Biochemist: The nanobody covers a patch of helix, loop and strand in the C-terminal part of a NUDIX domain-containing protein from Bacillales.

The target sequence is MNHPIRVKAGALIIQDQKVLLAKFKDENGIHYNLPGGGVEKGESTSEAAVREAKEEAGVDVIVANLAFIYEYAPHQNDYIFGNTPNLSLFFDCRISGMDSPLPDSPDLNQVGAEWILIVKLETITLYPKIQPQIKAYAAGLYSADLIEESRLGK

The starting nanobody is EVQLVESGGGLVQAGGSLRLSCAASGFTSSNYLMTWYRQAPGKEREWVAAILHTGRTNYADSVKGRFTISRDNSKNTVYLQMNSLKPEDTAVYYCNVVDLDLLDEEGDYWGQGTQVTVSS

In silico complex, binder last:
Amino acid sequence: MNHPIRVKAGALIIQDQKVLLAKFKDENGIHYNLPGGGVEKGESTSEAAVREAKEEAGVDVIVANLAFIYEYAPHQNDYIFGNTPNLSLFFDCRISGMDSPLPDSPDLNQVGAEWILIVKLETITLYPKIQPQIKAYAAGLYSADLIEESRLGK
Amino acid sequence: EVQLVESGGGLVQAGGSLRLSCAASGFTSSNYLMTWYRQAPGKEREWVAAILHTGRTNYADSVKGRFTISRDNSKNTVYLQMNSLKPEDTAVYYCNVVDLDLLDEEGDYWGQGTQVTVSS
Repeated sequence: MNHPIRVKAGALIIQDQKVLLAKFKDENGIHYNLPGGGVEKGESTSEAAVREAKEEAGVDVIVANLAFIYEYAPHQNDYIFGNTPNLSLFFDCRISGMDSPLPDSPDLNQVGAEWILIVKLETITLYPKIQPQIKAYAAGLYSADLIEESRLGK
Repeated sequence: EVQLVESGGGLVQAGGSLRLSCAASGFTSSNYLMTWYRQAPGKEREWVAAILHTGRTNYADSVKGRFTISRDNSKNTVYLQMNSLKPEDTAVYYCNVVDLDLLDEEGDYWGQGTQVTVSS
């Protein structure tokens, strides 16, 4: 049997036309992700988003609503991100407290978290490459939708 | 090749009006967001107004009620009607379009800007 779809949850945290992103450094340079990861046993997807915001961005958040859903289907994408299909639910999250030390990173390559001006999103490497959808969401003009990796630009 | 050309900027007295245009050529996506930004000297680019391909619009609080974004699909052109202009509206105004279908590799395009100067 093929790998079952892994459910992931993440946090879209927008404030003052900036988005809060997890920052990574590896042999290919700097890249960013929305704070997020796998849903664990015993938690809902929104609870996973809250946990991941704390772990990867060092902030306590309240979930407002679903922003959008991202799908990676390996067979449609030449397996560029591995063999495991995933659905990532990205929640619009609002910071509920000013407890923001730099996160203790559980990932080997994470070097911190950073507020990025939305107008400058095209100047960074972001995975998945959903800068247009973040810009449209920040404009208040994008409703919940399915974003398929196979339809994103390279 | 996608090209965006802004026009309609100029010098105007406080309380006056201007209409900016952003003409798009080579852009074929039916699923897009067009945005006006502005940049005053020494400041970051500031979001002003946006229109989605559906016709839905939104505005920054600082311009709401004074500025109106609209489009003419037959001319592939987006407009920014700016009324009751204030000196603090002085900036270079930039048009940005993003392709929400992501059919090409970039999907994010900018014009070169048009200067708006509001004198007191």

What does that surface offer?

Structural biologist: Nonpolar target residues such as Val119, Pro132 and Leu141 lie among charged ones, including Glu122, Lys135 and Arg151. All structures and binding effects here are computed, and none is measured. Numbering runs sequentially along each chain, without an antibody scheme.

Biochemist: With the starting design as the parent sequence, what does L52Y in CDR2 do?

Structural biologist: The mutant is a far poorer predicted binder. The binder's Leu52 rests against the target's Leu141, and with tyrosine no reliable binding arrangement emerges. The ring may be too bulky.

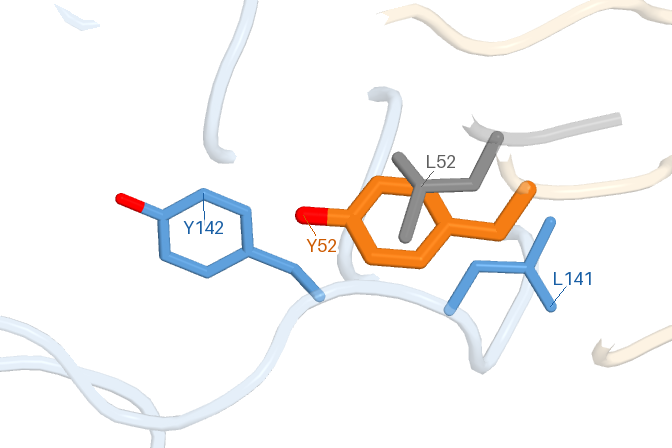
L52Y near the target's Leu141 and Tyr142, with the old side chain gray, the new one orange and target residues blue. Throughout, dashed lines are the polar contacts of just the one model drawn; the text goes by what most predictions agree on, which may be fewer bonds.

Biochemist: What about L100N in CDR3?

Structural biologist: It is much less likely to bind, by the model. Leucine lies against the target's Pro132, while the asparagine mutant has no dependable placement. A polar amide is probably a poor substitute against that nonpolar ring.

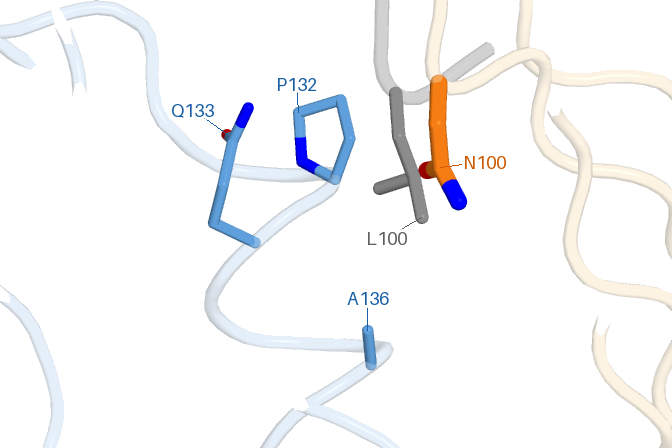
L100N with the target's Pro132, Gln133 and Ala136.

Biochemist: And L52F?

Structural biologist: The calculation strongly disfavors it, and again cannot place the nanobody with confidence. Phenylalanine lacks tyrosine's hydroxyl, so ring size or shape is the likelier problem beside the target's Leu141.

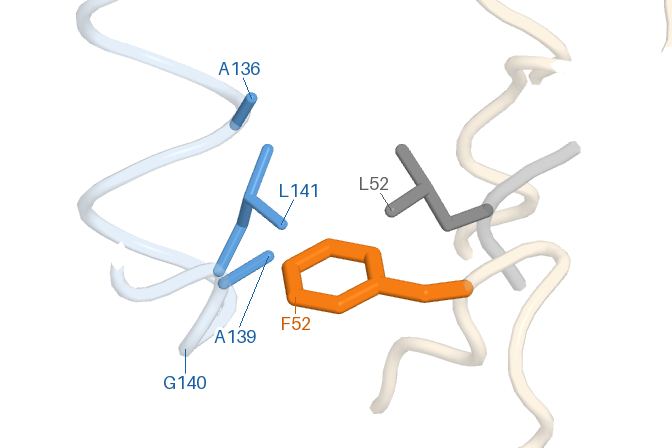
L52F with the target's Ala136, Ala139, Gly140 and Leu141.

Biochemist: How does D101E in CDR3 fare?

Structural biologist: Predicted binding is essentially unchanged, so the parent sequence stays. Aspartate forms a salt bridge with the target's Arg151, whereas the longer glutamate finds no lasting partner. That bridge apparently contributes little.

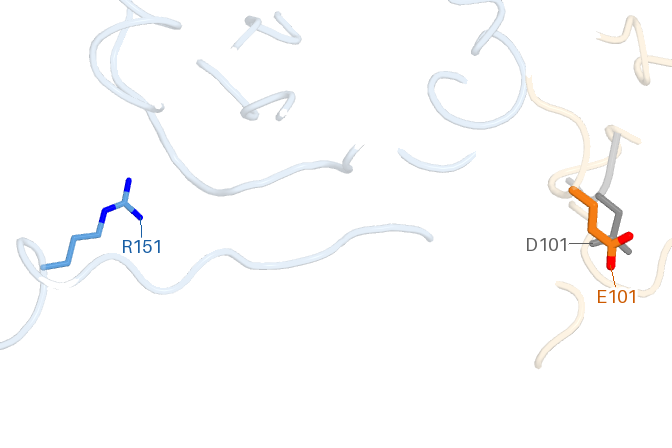
D101E with the target's Arg151.

Biochemist: And D101Y at the same position?

Structural biologist: This is a better predicted binder and becomes the parent sequence. Tyrosine trades the salt bridge for a hydrogen bond to the target's Asp145. New hydrogen bonds also join the binder's Arg56 to the backbone of the target's Leu141, the binder's Leu100 backbone to the target's Gln133, and the backbones of the binder's Leu102 and the target's Arg151. The tyrosine may help seat the whole loop.

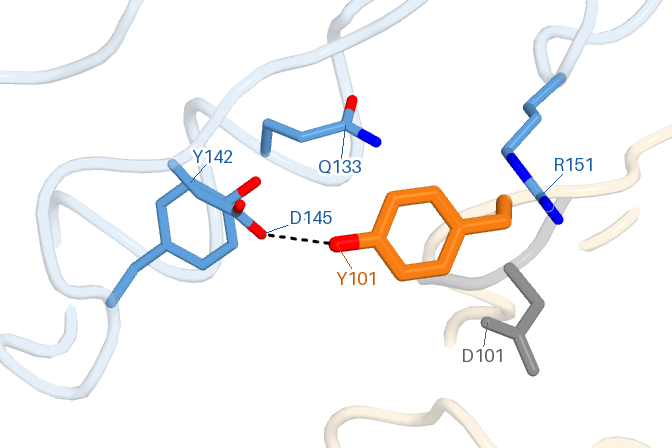
D101Y with the target's Gln133, Tyr142, Asp145 and Arg151.

Biochemist: What happens with L103R and G107S together in CDR3?

Structural biologist: The predicted effect is positive, and both join the parent sequence. Leu103 lay against the target's Pro132, while arginine only grazes the target's Gly153 and Lys154. Position 107 has no persistent contact before or after. The contacts don't explain the gain, and neither mutation can be credited alone.

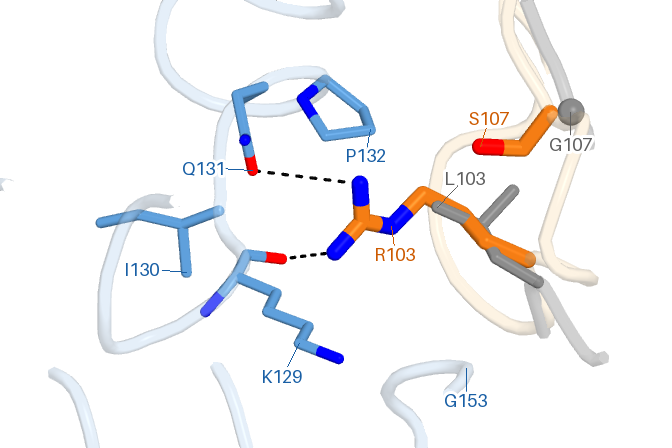
L103R and G107S with the target's Lys129, Ile130, Gln131, Pro132 and Gly153.

Biochemist: What does Y101K do?

Structural biologist: The mutant is expected to be a weaker binder. In the parent sequence, Tyr101 hydrogen-bonds to the target's Tyr142 and Asp145 and leans on its Arg151. Lysine gives that up and brings a positive charge near the arginine, which probably repels it.

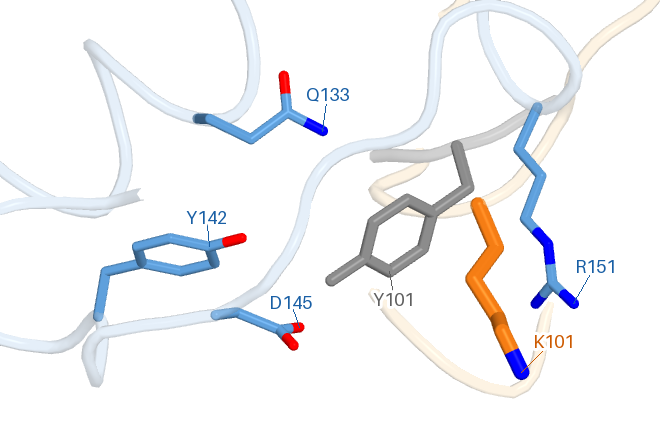
Y101K with the target's Gln133, Tyr142, Asp145 and Arg151.

Biochemist: How about L100P?

Structural biologist: The calculation disfavors it heavily. Proline keeps the Pro132 contact and the backbone hydrogen bond to Gln133, and also touches the target's Ala136 and Tyr142. Elsewhere contacts shift: the binder's Leu33 trades the target's Lys135 for Leu141, and the binder's Tyr101 and Leu102 stop packing against the target's Arg151. The rigid ring may distort the loop, despite touching more of the target.

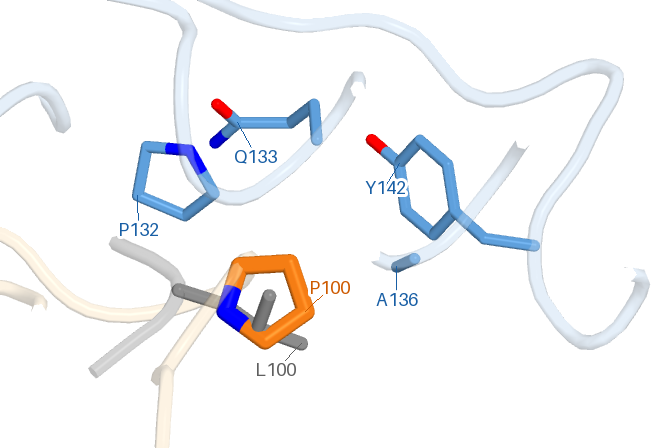
L100P with the target's Pro132, Gln133, Ala136 and Tyr142.

Biochemist: And N58R in CDR2, combined with R103N?

Structural biologist: That is a much poorer predicted binder. Asn58 hydrogen-bonds to the backbone of the target's Ala139 and touches Leu141. Arginine lies along the same stretch but bonds to the Gly140 backbone instead. Position 103 still only brushes the target's tail, and the binder's Leu102 leaves the target's Arg151. Either mutation could be responsible.

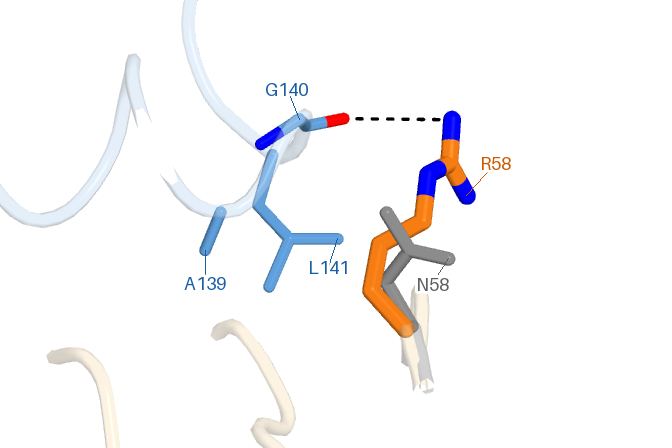
N58R with the target's Ala139, Gly140 and Leu141.

Biochemist: What does L52Y do in the current parent sequence?

Structural biologist: Its predicted effect is negative. This time tyrosine settles against the target's Leu141, as leucine does, but gains no new partner. Leucine presumably fits the space better.

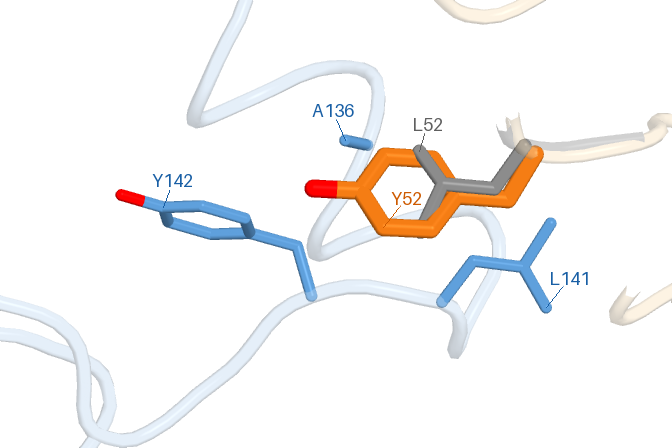
L52Y with the target's Ala136, Leu141 and Tyr142.

Biochemist: What about L102M with S107Y?

Structural biologist: The mutant is about as likely to bind, by the model, and neither mutation is kept. Methionine swaps leucine's contact with the target's Arg151 for Lys129 and Pro132, with a backbone hydrogen bond to Gly153. Tyrosine reaches the target's Glu122, Gln131 and Pro132, where serine had no stable contact. The added contacts bring no net benefit, though opposing effects could cancel.

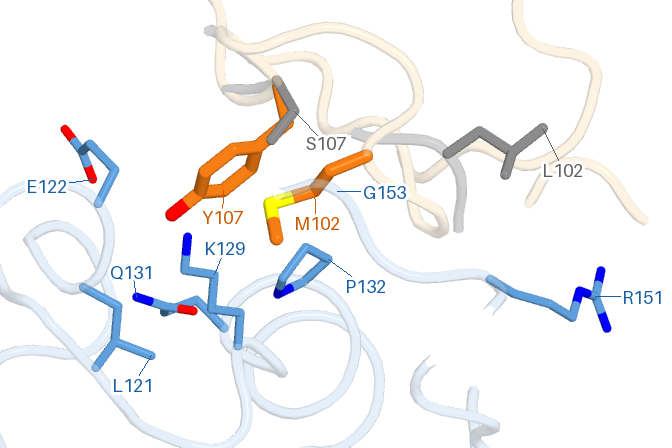
L102M and S107Y with the target's Leu121, Glu122, Lys129, Gln131, Pro132, Arg151 and Gly153.

Biochemist: And T28I in CDR1 together with L100Y?

Structural biologist: A far weaker binder is expected. Position 28 has no sustained contact either way. Tyr100 keeps leucine's interactions and adds packing against the target's Gln133 and Ala136, but the binder's framework Arg45 loses the target's Val119. The larger ring may shift the nanobody. Position 100 is the likelier cause, given its other substitutions, though this pair doesn't isolate it.

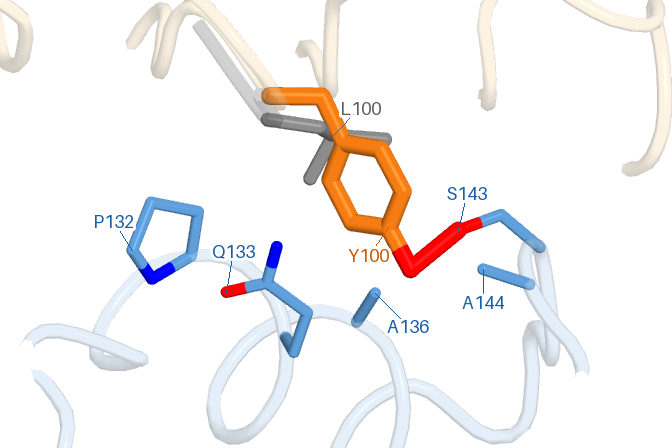
L100Y with the target's Pro132, Gln133, Ala136, Ser143 and Ala144.

Biochemist: How does D108Y in CDR3 fare?

Structural biologist: It is favored by the calculation and enters the parent sequence. Aspartate makes a salt bridge with the target's Lys135 but sits close to the like-charged Glu122. Tyrosine lies against both and against Pro132, while the binder's Leu102 slips off the target's Arg151. Removing repulsion and adding a broad ring probably outweigh the lost bridge.

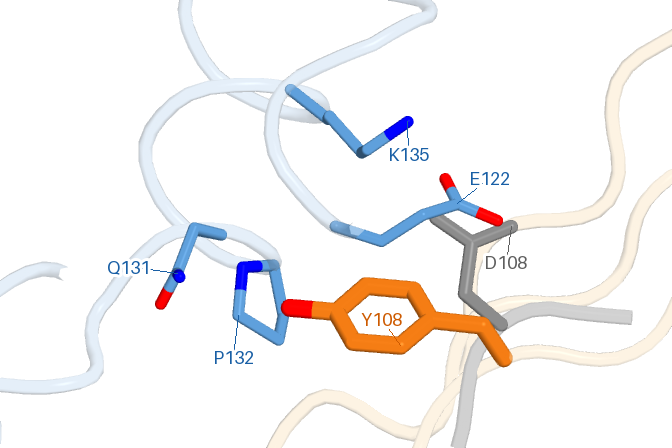
D108Y with the target's Glu122, Gln131, Pro132 and Lys135.

Biochemist: What does L33R in CDR1 do?

Structural biologist: It makes binding far less likely, by the model. Leucine nestles against the target's Lys135 and Ala136, and the arginine mutant yields no trustworthy complex. A long, positive side chain plausibly suits neither the space nor the nearby lysine.

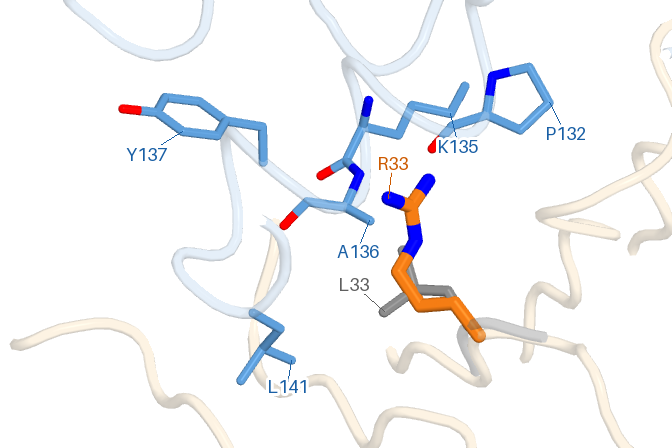
L33R, laid onto the earlier design's pose, with the target's Pro132, Lys135, Ala136, Tyr137 and Leu141.

Biochemist: And T57S in CDR2?

Structural biologist: The predicted effect is neutral, so threonine stays. Both side chains merely skim the target's Leu141, so the methyl group seems to matter little.

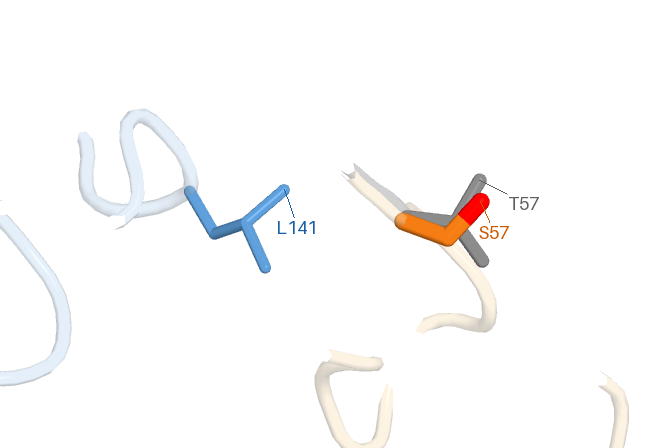
T57S with the target's Leu141.

Biochemist: What about L102M with Y108D?

Structural biologist: This mutant is a poorer predicted binder. Methionine gives up leucine's contact with the target's Gly153 and only grazes Arg151. Asp108 regains the salt bridge to the target's Lys135, but loses Pro132 and again places its charge beside Glu122. Since D108Y alone was favored, reversing it probably explains the decline, though methionine may contribute.

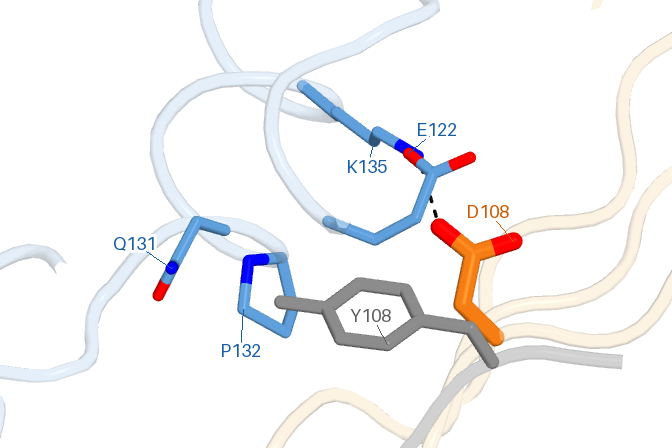
Y108D with the target's Glu122, Gln131, Pro132 and Lys135.

Biochemist: Which design comes out best overall?

Structural biologist: The one carrying D101Y, L103R, G107S and D108Y. It is a far better predicted binder than the start, with a confidently modelled interface.

Its sequence is EVQLVESGGGLVQAGGSLRLSCAASGFTSSNYLMTWYRQAPGKEREWVAAILHTGRTNYADSVKGRFTISRDNSKNTVYLQMNSLKPEDTAVYYCNVVDLYLRDEESYYWGQGTQVTVSS

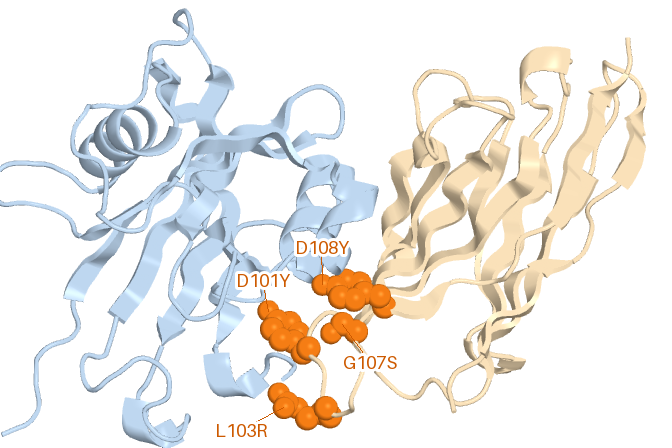
The final complex, with the target pale blue, the binder pale orange and side chains that differ from the start as orange spheres.

Biochemist: So what does this target want from a binder?

Structural biologist: The predictions favor leucines at binder positions 33, 52 and 100, facing the target's Ala136, Leu141 and Pro132 respectively. They favor tyrosine at 101, hydrogen-bonding to the target's Tyr142 and Asp145, and at 108, spanning its Glu122, Pro132 and Lys135. Both replace aspartates that made salt bridges. Arg103 and Ser107 are favored as a pair, for unclear reasons.

The binder's Asn58 bonds to the target's backbone, its framework Tyr37, Arg45 and Trp110 cover the target's Val119, and its Glu44 pairs with the target's Lys120, although none of these was changed alone.

The calculations argue against aromatic rings at binder position 52, replacing Leu100, positive charge at 33 or 101, and aspartate at 108 beside the target's Glu122. Extra contacts alone do not make a better predicted binder.